Designing a minibinder against a Sporichthya monooxygenase

How does a small helical protein grip a surface that is partly greasy and partly charged? That is the problem posed by this site on the antibiotic biosynthesis monooxygenase from Sporichthya. Its helices present leucine, valine and proline, which favor being shielded from water, alongside lysine, aspartate and glutamate, which are costly to bury without a polar partner.

The target sequence is: MAVTEKAELQVAEDKADEFEDVLTKAADLVLVPGGCRSLQVGRGIERPNVFLLTVSWDSVEHHNTWRETPAFAEFVGLIKEYLTGPTGMEHFGPLLDR

The starting binder, 80 residues long, is: SEEDIEILYGFLDEFEALVEEALKRPGVDRDSVDIYKRLFMAYFSQSLKRVEAGAALTKTEAEYLSNTIDLFDRKFGRNQ

Backbone model:
């Protein structure tokens, strides 16, 4: 069953343009282990220092495996020092996909 | 085995050739290239150490290396 993962990434306002560059370079690392159906990265319009990462996985198992890979470790290492607060990660099952 | 070691170095040769070609292009994002180099070497080194100690190269290990190469090529290859 496909699973959608959402994460909000909040950074300092004076680091937001820099973080946009970092995040867009690092986002492809999500694709390396396989099982990623789609990857979307967005920047807040009302809050330009908040970024949205949305990942669709083929299964919960693919998501769990991703977190144990060197690719995940590299991704976290690139972004973690920019984050100003905890990232609430949430998972959603599908209801409607047009 | 020696066959598995040859497979691993085949991946390395392919990746290094792609990196060399990407770095010849003006304006290439060297920070992004370095991200992929570190990632590839992390997977490569882990697999090589295991195989040299007698383990067989697994399908998953080969897939991680090939996926890294494919994504690099898509991002930095001739047809972007």
């Amino acid at each position: 069953m496909a699973v959608t993962e959402k994460a909000e990434l909040q950074v300092a306002e004076d680091k937001a343009d820099e973080f946009e560059d970092v995040l867009t370079k690092a986002a492809d690392l999500v694709l390396v282990p396989g099982g990623c159906r789609s990857l979307q990265v967005g920047r807040g319009i009302e809050r330009p220092n908040v970024f949205l990462l949305t990942v669709s996985w083929d299964s919960v198992e693919h998501h769990n495996t991703w977190r144990e890979t060197p690719a995940f470790a590299e991704f976290v290492g690139l972004i973690k020092e920019y984050l100003t607060g905890p990232t609430g990660m949430e998972h959603f099952g599908p209801l409607l996909d047009r | 085995s020696e066959e598995d070691i040859e497979i691993l170095y085949g991946f390395l040769d392919e990746f290094e050739a792609l990196v060399e070609e990407a770095l010849k292009r003006p304006g290439v994002d060297r920070d992004s290239v370095d991200i992929y180099k570190r990632l590839f070497m992390a997977y490569f080194s882990q697999s090589l150490k295991r195989v040299e100690a007698g383990a067989a190269l697994t399908k998953t290990e080969a897939e991680y290396l090939s996926n890294t190469i494919d994504l690099f090529d898509r991002k930095f290859g001739r047809n972007q």

Every structure and every effect on binding described here comes from computation, and none has been measured.

At the start, the binder's second helix lays I35 against target L29 and L78, and sets L39 and Y43 against target V32 and P70. Its third helix adds Y64, N67 and L71 around target V32 and P33. Salt bridges join binder D29 and D31 to target K25, binder R38 to target E74, and binder K75 to target D28. Each step mutates the template, meaning the best binder so far, and is judged against it.

Step 1. What does I35N+L39I do to the second helix? Result: predicted affinity decreases, and the template stays. The original I35 and L39 cover nonpolar target residues, including L29, L78 and V32, but the variant cannot be placed reliably on the target. A polar asparagine facing leucines is a plausible cause, though the mutations are not tested separately.

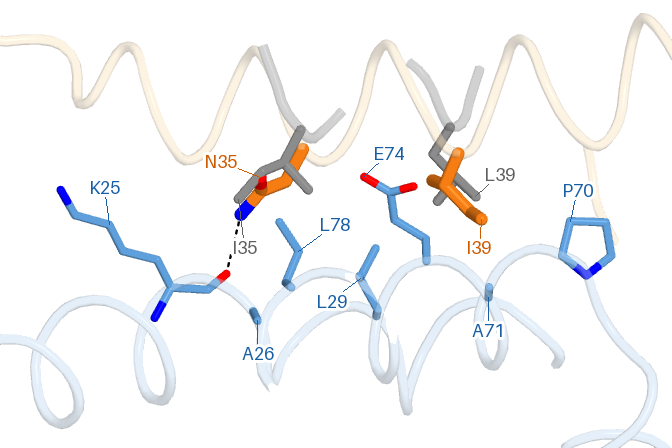
I35N+L39I near target L29, P70, A71 and L78, with old side chains in gray, new ones in orange and target residues in blue. Here and below, any dashes link polar atoms that lie close in one sampled model; the text follows the consensus of the predictions, so the two can differ.

Step 2. How does Q46F+K75L fare? Result: it scores below the template and is dropped. Binder Q46 only grazes target P70, whereas K75 pairs with target D28. The model finds no convincing arrangement for the variant. Leucine cannot form a salt bridge, which may account for the loss.

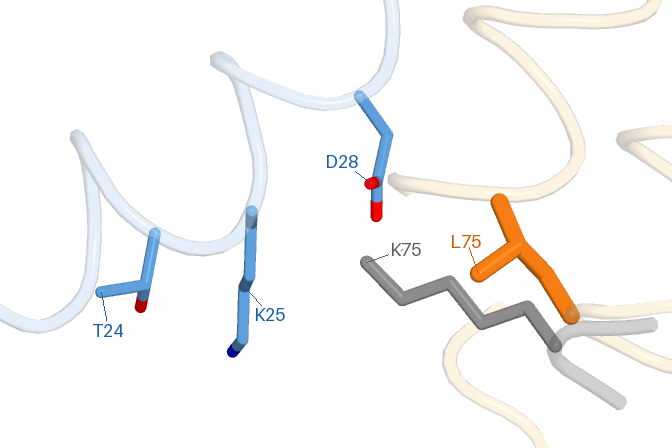
K75L beside target T24, K25 and D28.

Step 3. What happens with R38A+K75Y? Result: the pair is predicted to diminish binding and is set aside. It removes the positive charges facing target E74 and D28, and the binder's position becomes uncertain. Those acidic residues seem to favor oppositely charged partners.

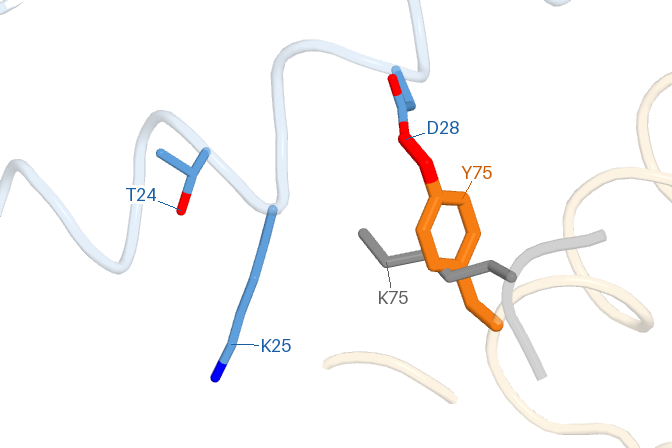
K75Y with target T24, K25 and D28.

Step 4. What about E6A+L39I? Result: predicted affinity increases, and this becomes the template. Binder position 6, in the first helix, has no lasting contact with the target before or after. At 39, isoleucine branches closer to the backbone than leucine, and its contacts shift from target V32, P70 and A71 to L29 and E74. Binder Y43 also loses its hydrogen bond to the backbone of target A71. Either mutation could supply the gain, but the tolerance for L39I points to I35N as the likelier problem in step 1.

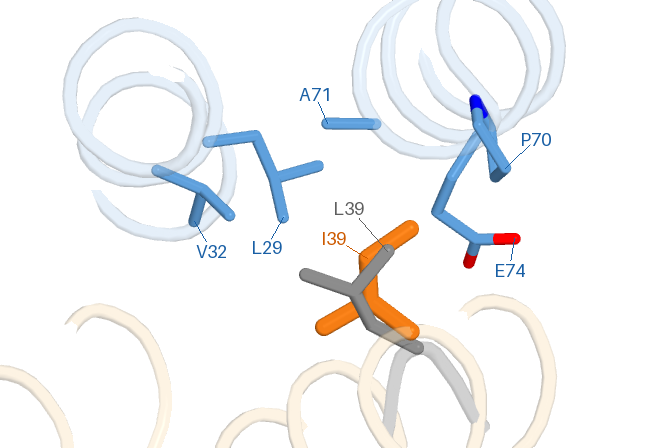
L39I among target L29, V32, P70, A71 and E74.

Step 5. How does the binder respond to Y43F+Y64K+T68F? Result: it is far less likely to bind, by the model, so the template holds. Binder Y43 rests on target V32, P70 and A71, Y64 lies against P33 and T69, and T68 just reaches V32. The variant removes a hydroxyl at 43, trades a ring for a charge at 64 and adds bulk at 68. With no dependable complex to inspect, the cause stays open.

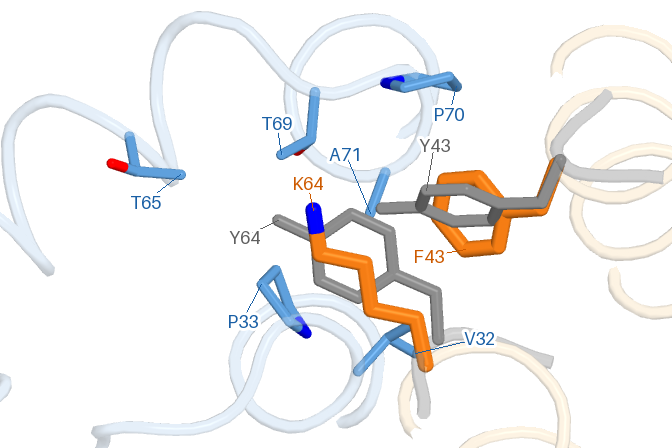
Y43F and Y64K, overlaid on the earlier design's pose, near target V32, P33, T69 and P70.

Step 6. What is the effect of I35V+Y64R? Result: predicted affinity decreases sharply, and neither mutation is kept. Valine shortens the side chain that reaches target L29 and L78, while arginine replaces the ring against target P33 and T69. Both could weaken nonpolar packing, but the variant's placement is too uncertain to tell.

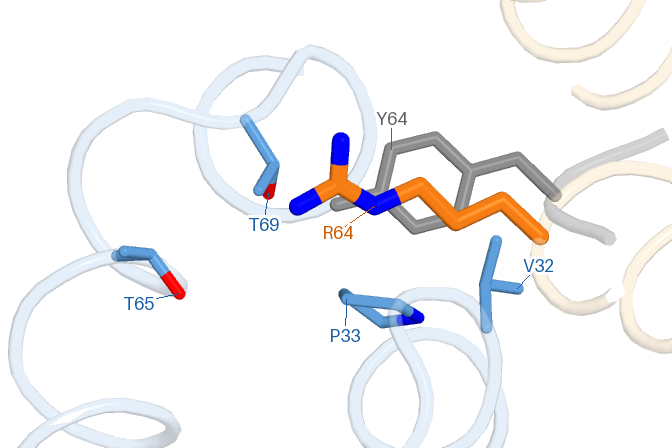
Y64R near target V32, P33, T65 and T69.

Step 7. Where does R38Y+Y43W+Y64E land? Result: it scores far below the template and is discarded. Again no trustworthy complex emerges. Tyrosine cannot keep the salt bridge to target E74, tryptophan may crowd target V32 and P70, and glutamate offers target P33 no ring. Any of these could contribute.

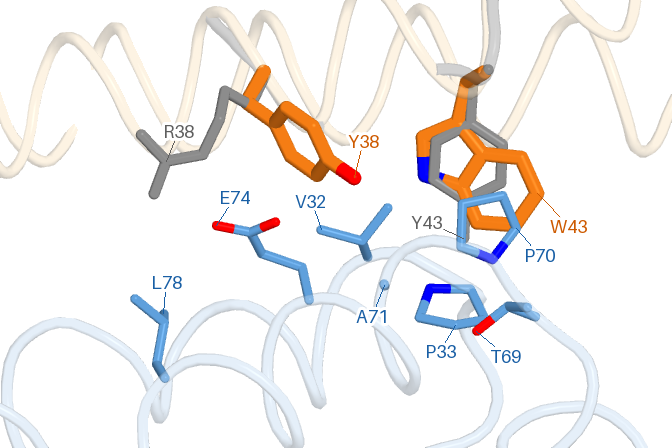
R38Y and Y43W, overlaid on the earlier design's pose, with target V32, P70, A71 and E74.

Step 8. What does S32E+Y36W+Y64D change? Result: it is predicted to boost binding, and all three mutations enter the template. Binder Y36 had formed a hydrogen bond with target D28, and the broader tryptophan now spreads across D28, L29 and V32. Binder E32 lies along target K25, which serine had hardly reached, while binder D29 stops packing there. Binder D64 only brushes target V32 and P33, so the tyrosine at 64 is dispensable in this setting. The added coverage at 32 and 36 plausibly outweighs its loss.

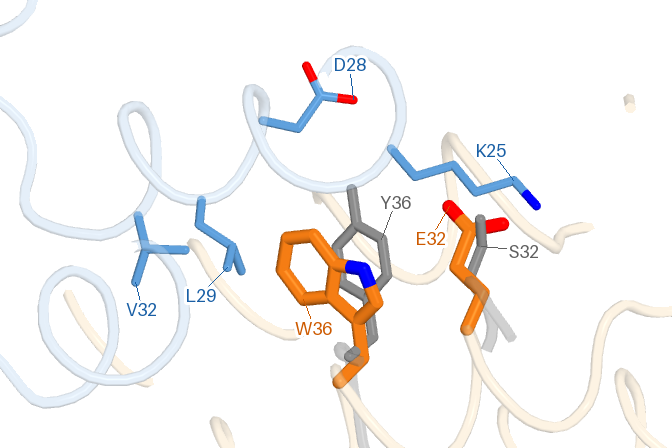
Y36W and S32E with target K25, D28, L29 and V32.

Step 9. What follows from E32V+I35V? Result: predicted affinity decreases steeply, and the template is unchanged. Binder V32 still meets target K25, but without a complementary charge. At 35, isoleucine spans target L29, E74 and L78, whereas valine reaches only L29. I35V also features in the large drop at step 6, which suggests that its missing carbon matters, although it is never tested alone.

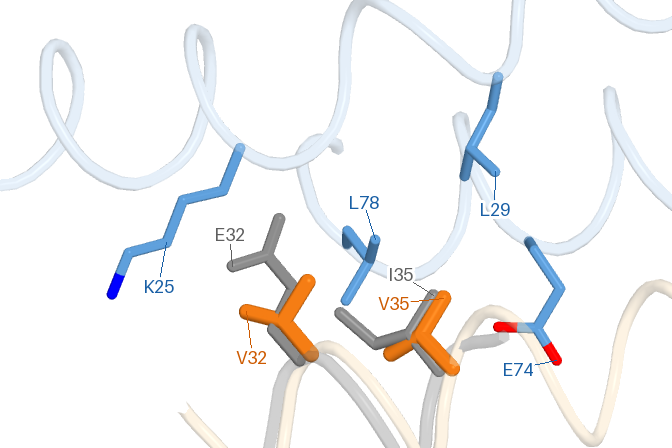
I35V and E32V beside target K25, L29, E74 and L78.

Step 10. How does I39L+D64A compare? Result: it scores above the template and replaces it. Leucine at 39 returns to target V32, P70 and A71, giving up isoleucine's contacts with L29 and E74. Alanine at 64 makes only a glancing contact with target V32. Removing a charge beside the target's nonpolar V32 and P33 may help, but that cannot be separated from the repacking at 39.

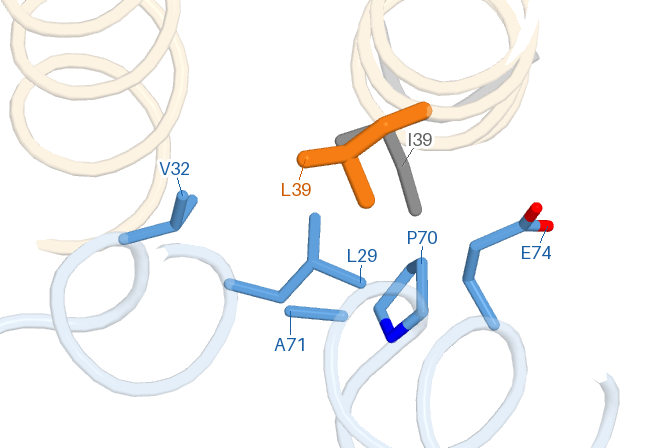
I39L among target L29, V32, P70, A71 and E74.

Step 11. What comes of A42L+A64N? Result: the variant is much less likely to bind, by the model, and both alanines stay. Binder L42 sits against target P70 just as alanine does, and N64 lightly touches target V32 and P33. These contacts do not explain so large a drop.

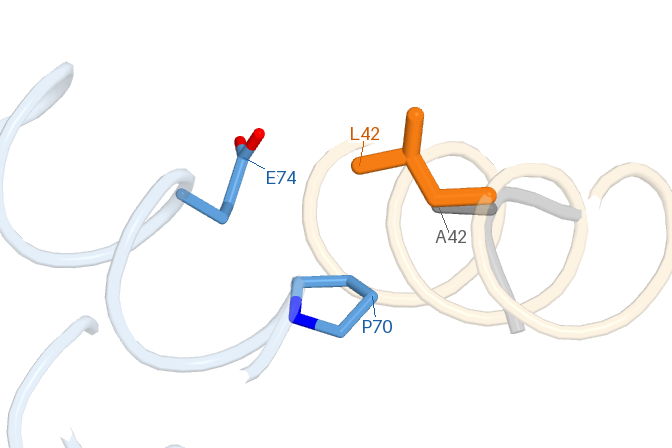
A42L next to target P70 and E74.

Step 12. What does L39I+M41K do? Result: predicted affinity increases, and both mutations are carried forward. Binder I39 now touches target L29, V32, A71 and E74, giving up P70 but retaining the V32 contact it lacked in step 4. Binder position 41 makes no consistent contact as either methionine or lysine. Swaps at 39 have now accompanied gains in both directions, so the surroundings or the partner mutations may matter more than the choice of isomer.

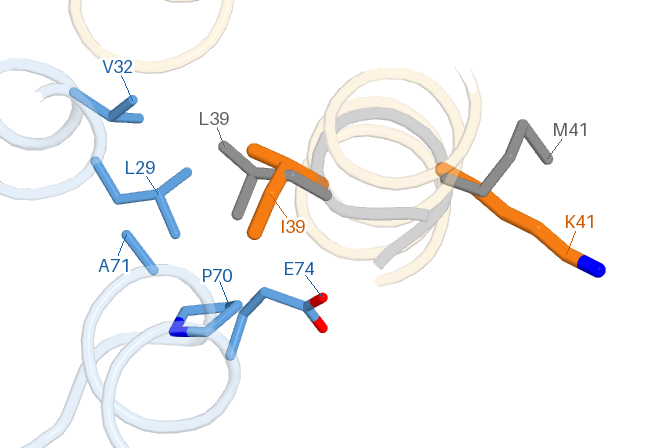
L39I and M41K, with target L29, V32, P70, A71 and E74.

Step 13. How does E20K+A64D turn out? Result: it is predicted to diminish binding and is not adopted. The charge reversal at binder position 20 involves no stable target contact. Aspartate at 64 skims target V32 and P33, as alanine does, and also G34. It may pay for shedding some water without gaining a charged partner.

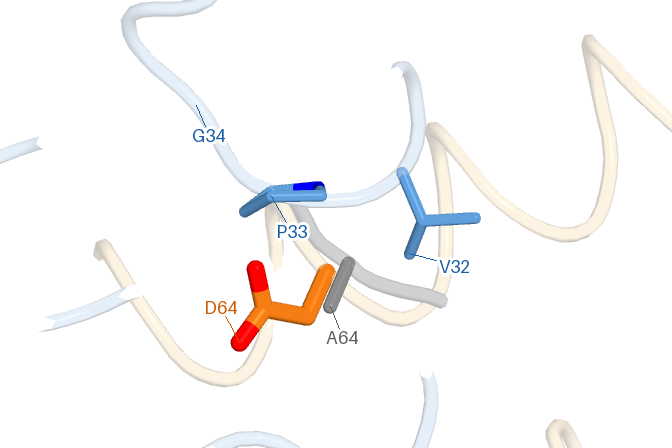
A64D near target V32, P33 and G34.

Step 14. And what of I5R+A64D? Result: this variant also scores below the template, which stands. Binder position 5 has no persistent contact in either form, and D64 again sits loosely by target V32, P33 and G34. Suspicion falls on the shared A64D, though I5R could affect the binder's own fold.

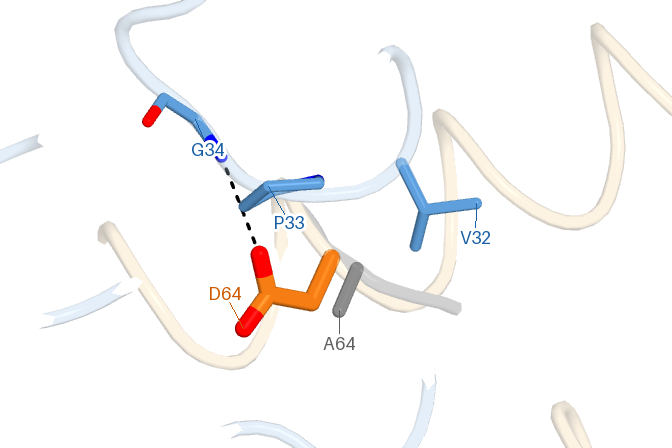
A64D in the I5R+A64D variant, with target V32, P33 and G34.

Step 15. What happens with I5R+D34G+A64D? Result: predicted affinity decreases relative to the template, and the set is rejected. Binder D64 now forms a hydrogen bond with the backbone of target G34, and binder K75 gains packing against target D28. Binder positions 5 and 34 still do not engage the target steadily. New contacts need not bring a net gain, and glycine's flexibility may carry its own cost within a helix.

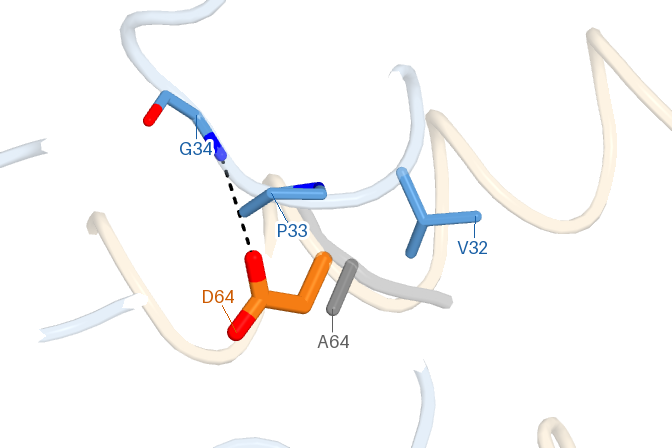
A64D in the I5R+D34G+A64D variant, with target V32, P33 and G34.

Step 16. How does A64D+T68V perform? Result: it is less likely to bind, by the model, and the template remains. Binder V68 settles against target V32, which threonine only grazed, while position 64 stays in faint contact with V32 and P33. A64D has accompanied a loss with every partner tried, which suggests that alanine suits this spot better than aspartate. The effect of T68V alone is unknown.

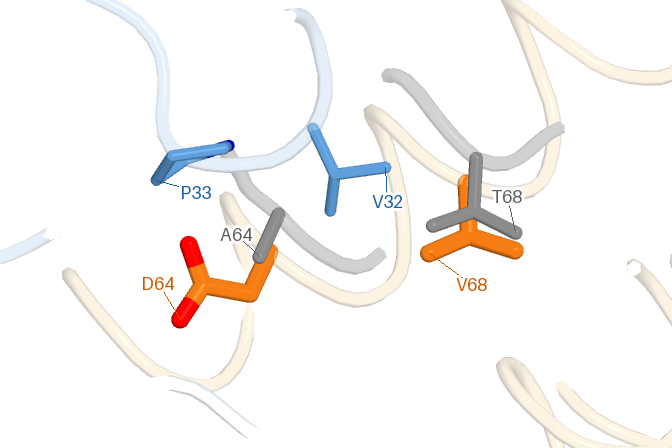
A64D and T68V beside target V32 and P33.

Step 17. What does N67E+K75L do to the third helix? Result: it is predicted to diminish binding greatly and is dropped. In the template, binder N67 rests on target V32 and forms a hydrogen bond with its backbone, while K75 pairs with target D28. The variant has no reliable docked position. Glutamate lacks asparagine's hydrogen bond donor and leucine lacks lysine's charge, so both polar links are probably lost.

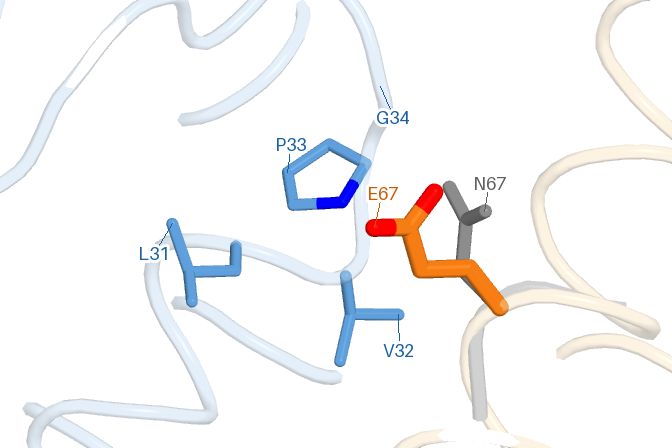
N67E near target L31, V32, P33 and G34.

The best design overall is the template from step 12. It differs from the start by E6A+S32E+Y36W+L39I+M41K+Y64A, scores far above it, and has a confidently predicted interface.

Its sequence is: SEEDIAILYGFLDEFEALVEEALKRPGVDRDEVDIWKRIFKAYFSQSLKRVEAGAALTKTEAEALSNTIDLFDRKFGRNQ

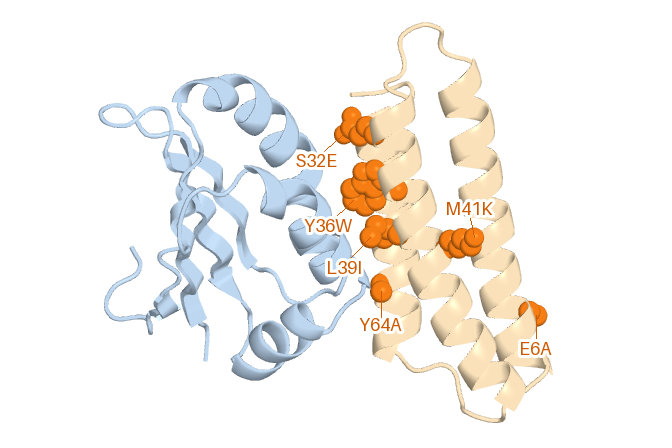
The final complex, with the target in pale blue, the binder in pale orange and side chains that differ from the start as orange spheres.

What does this target want from a binder? The predictions favor a nonpolar core on the binder's second helix. That means isoleucine at 35 to reach target L29 and L78, tryptophan at 36 across target D28, L29 and V32, and isoleucine or leucine at 39. A small A42 and an aromatic Y43 cover target P70, while L71 on the third helix covers target L31 and V32.

Around that core, the predictions favor matched polar groups: acidic D29 and E32 by target K25, basic R38 by target E74, basic K75 by target D28, and the N67 amide at the backbone of target V32. Alanine appears to suit binder position 64 at the rim. The changes to avoid are a shorter or polar residue at 35, removal of the charges at 38 and 75, more bulk at 42, and an acid in place of A64 or N67. Because every mutation comes with at least one other, each of these preferences is an inference from combinations.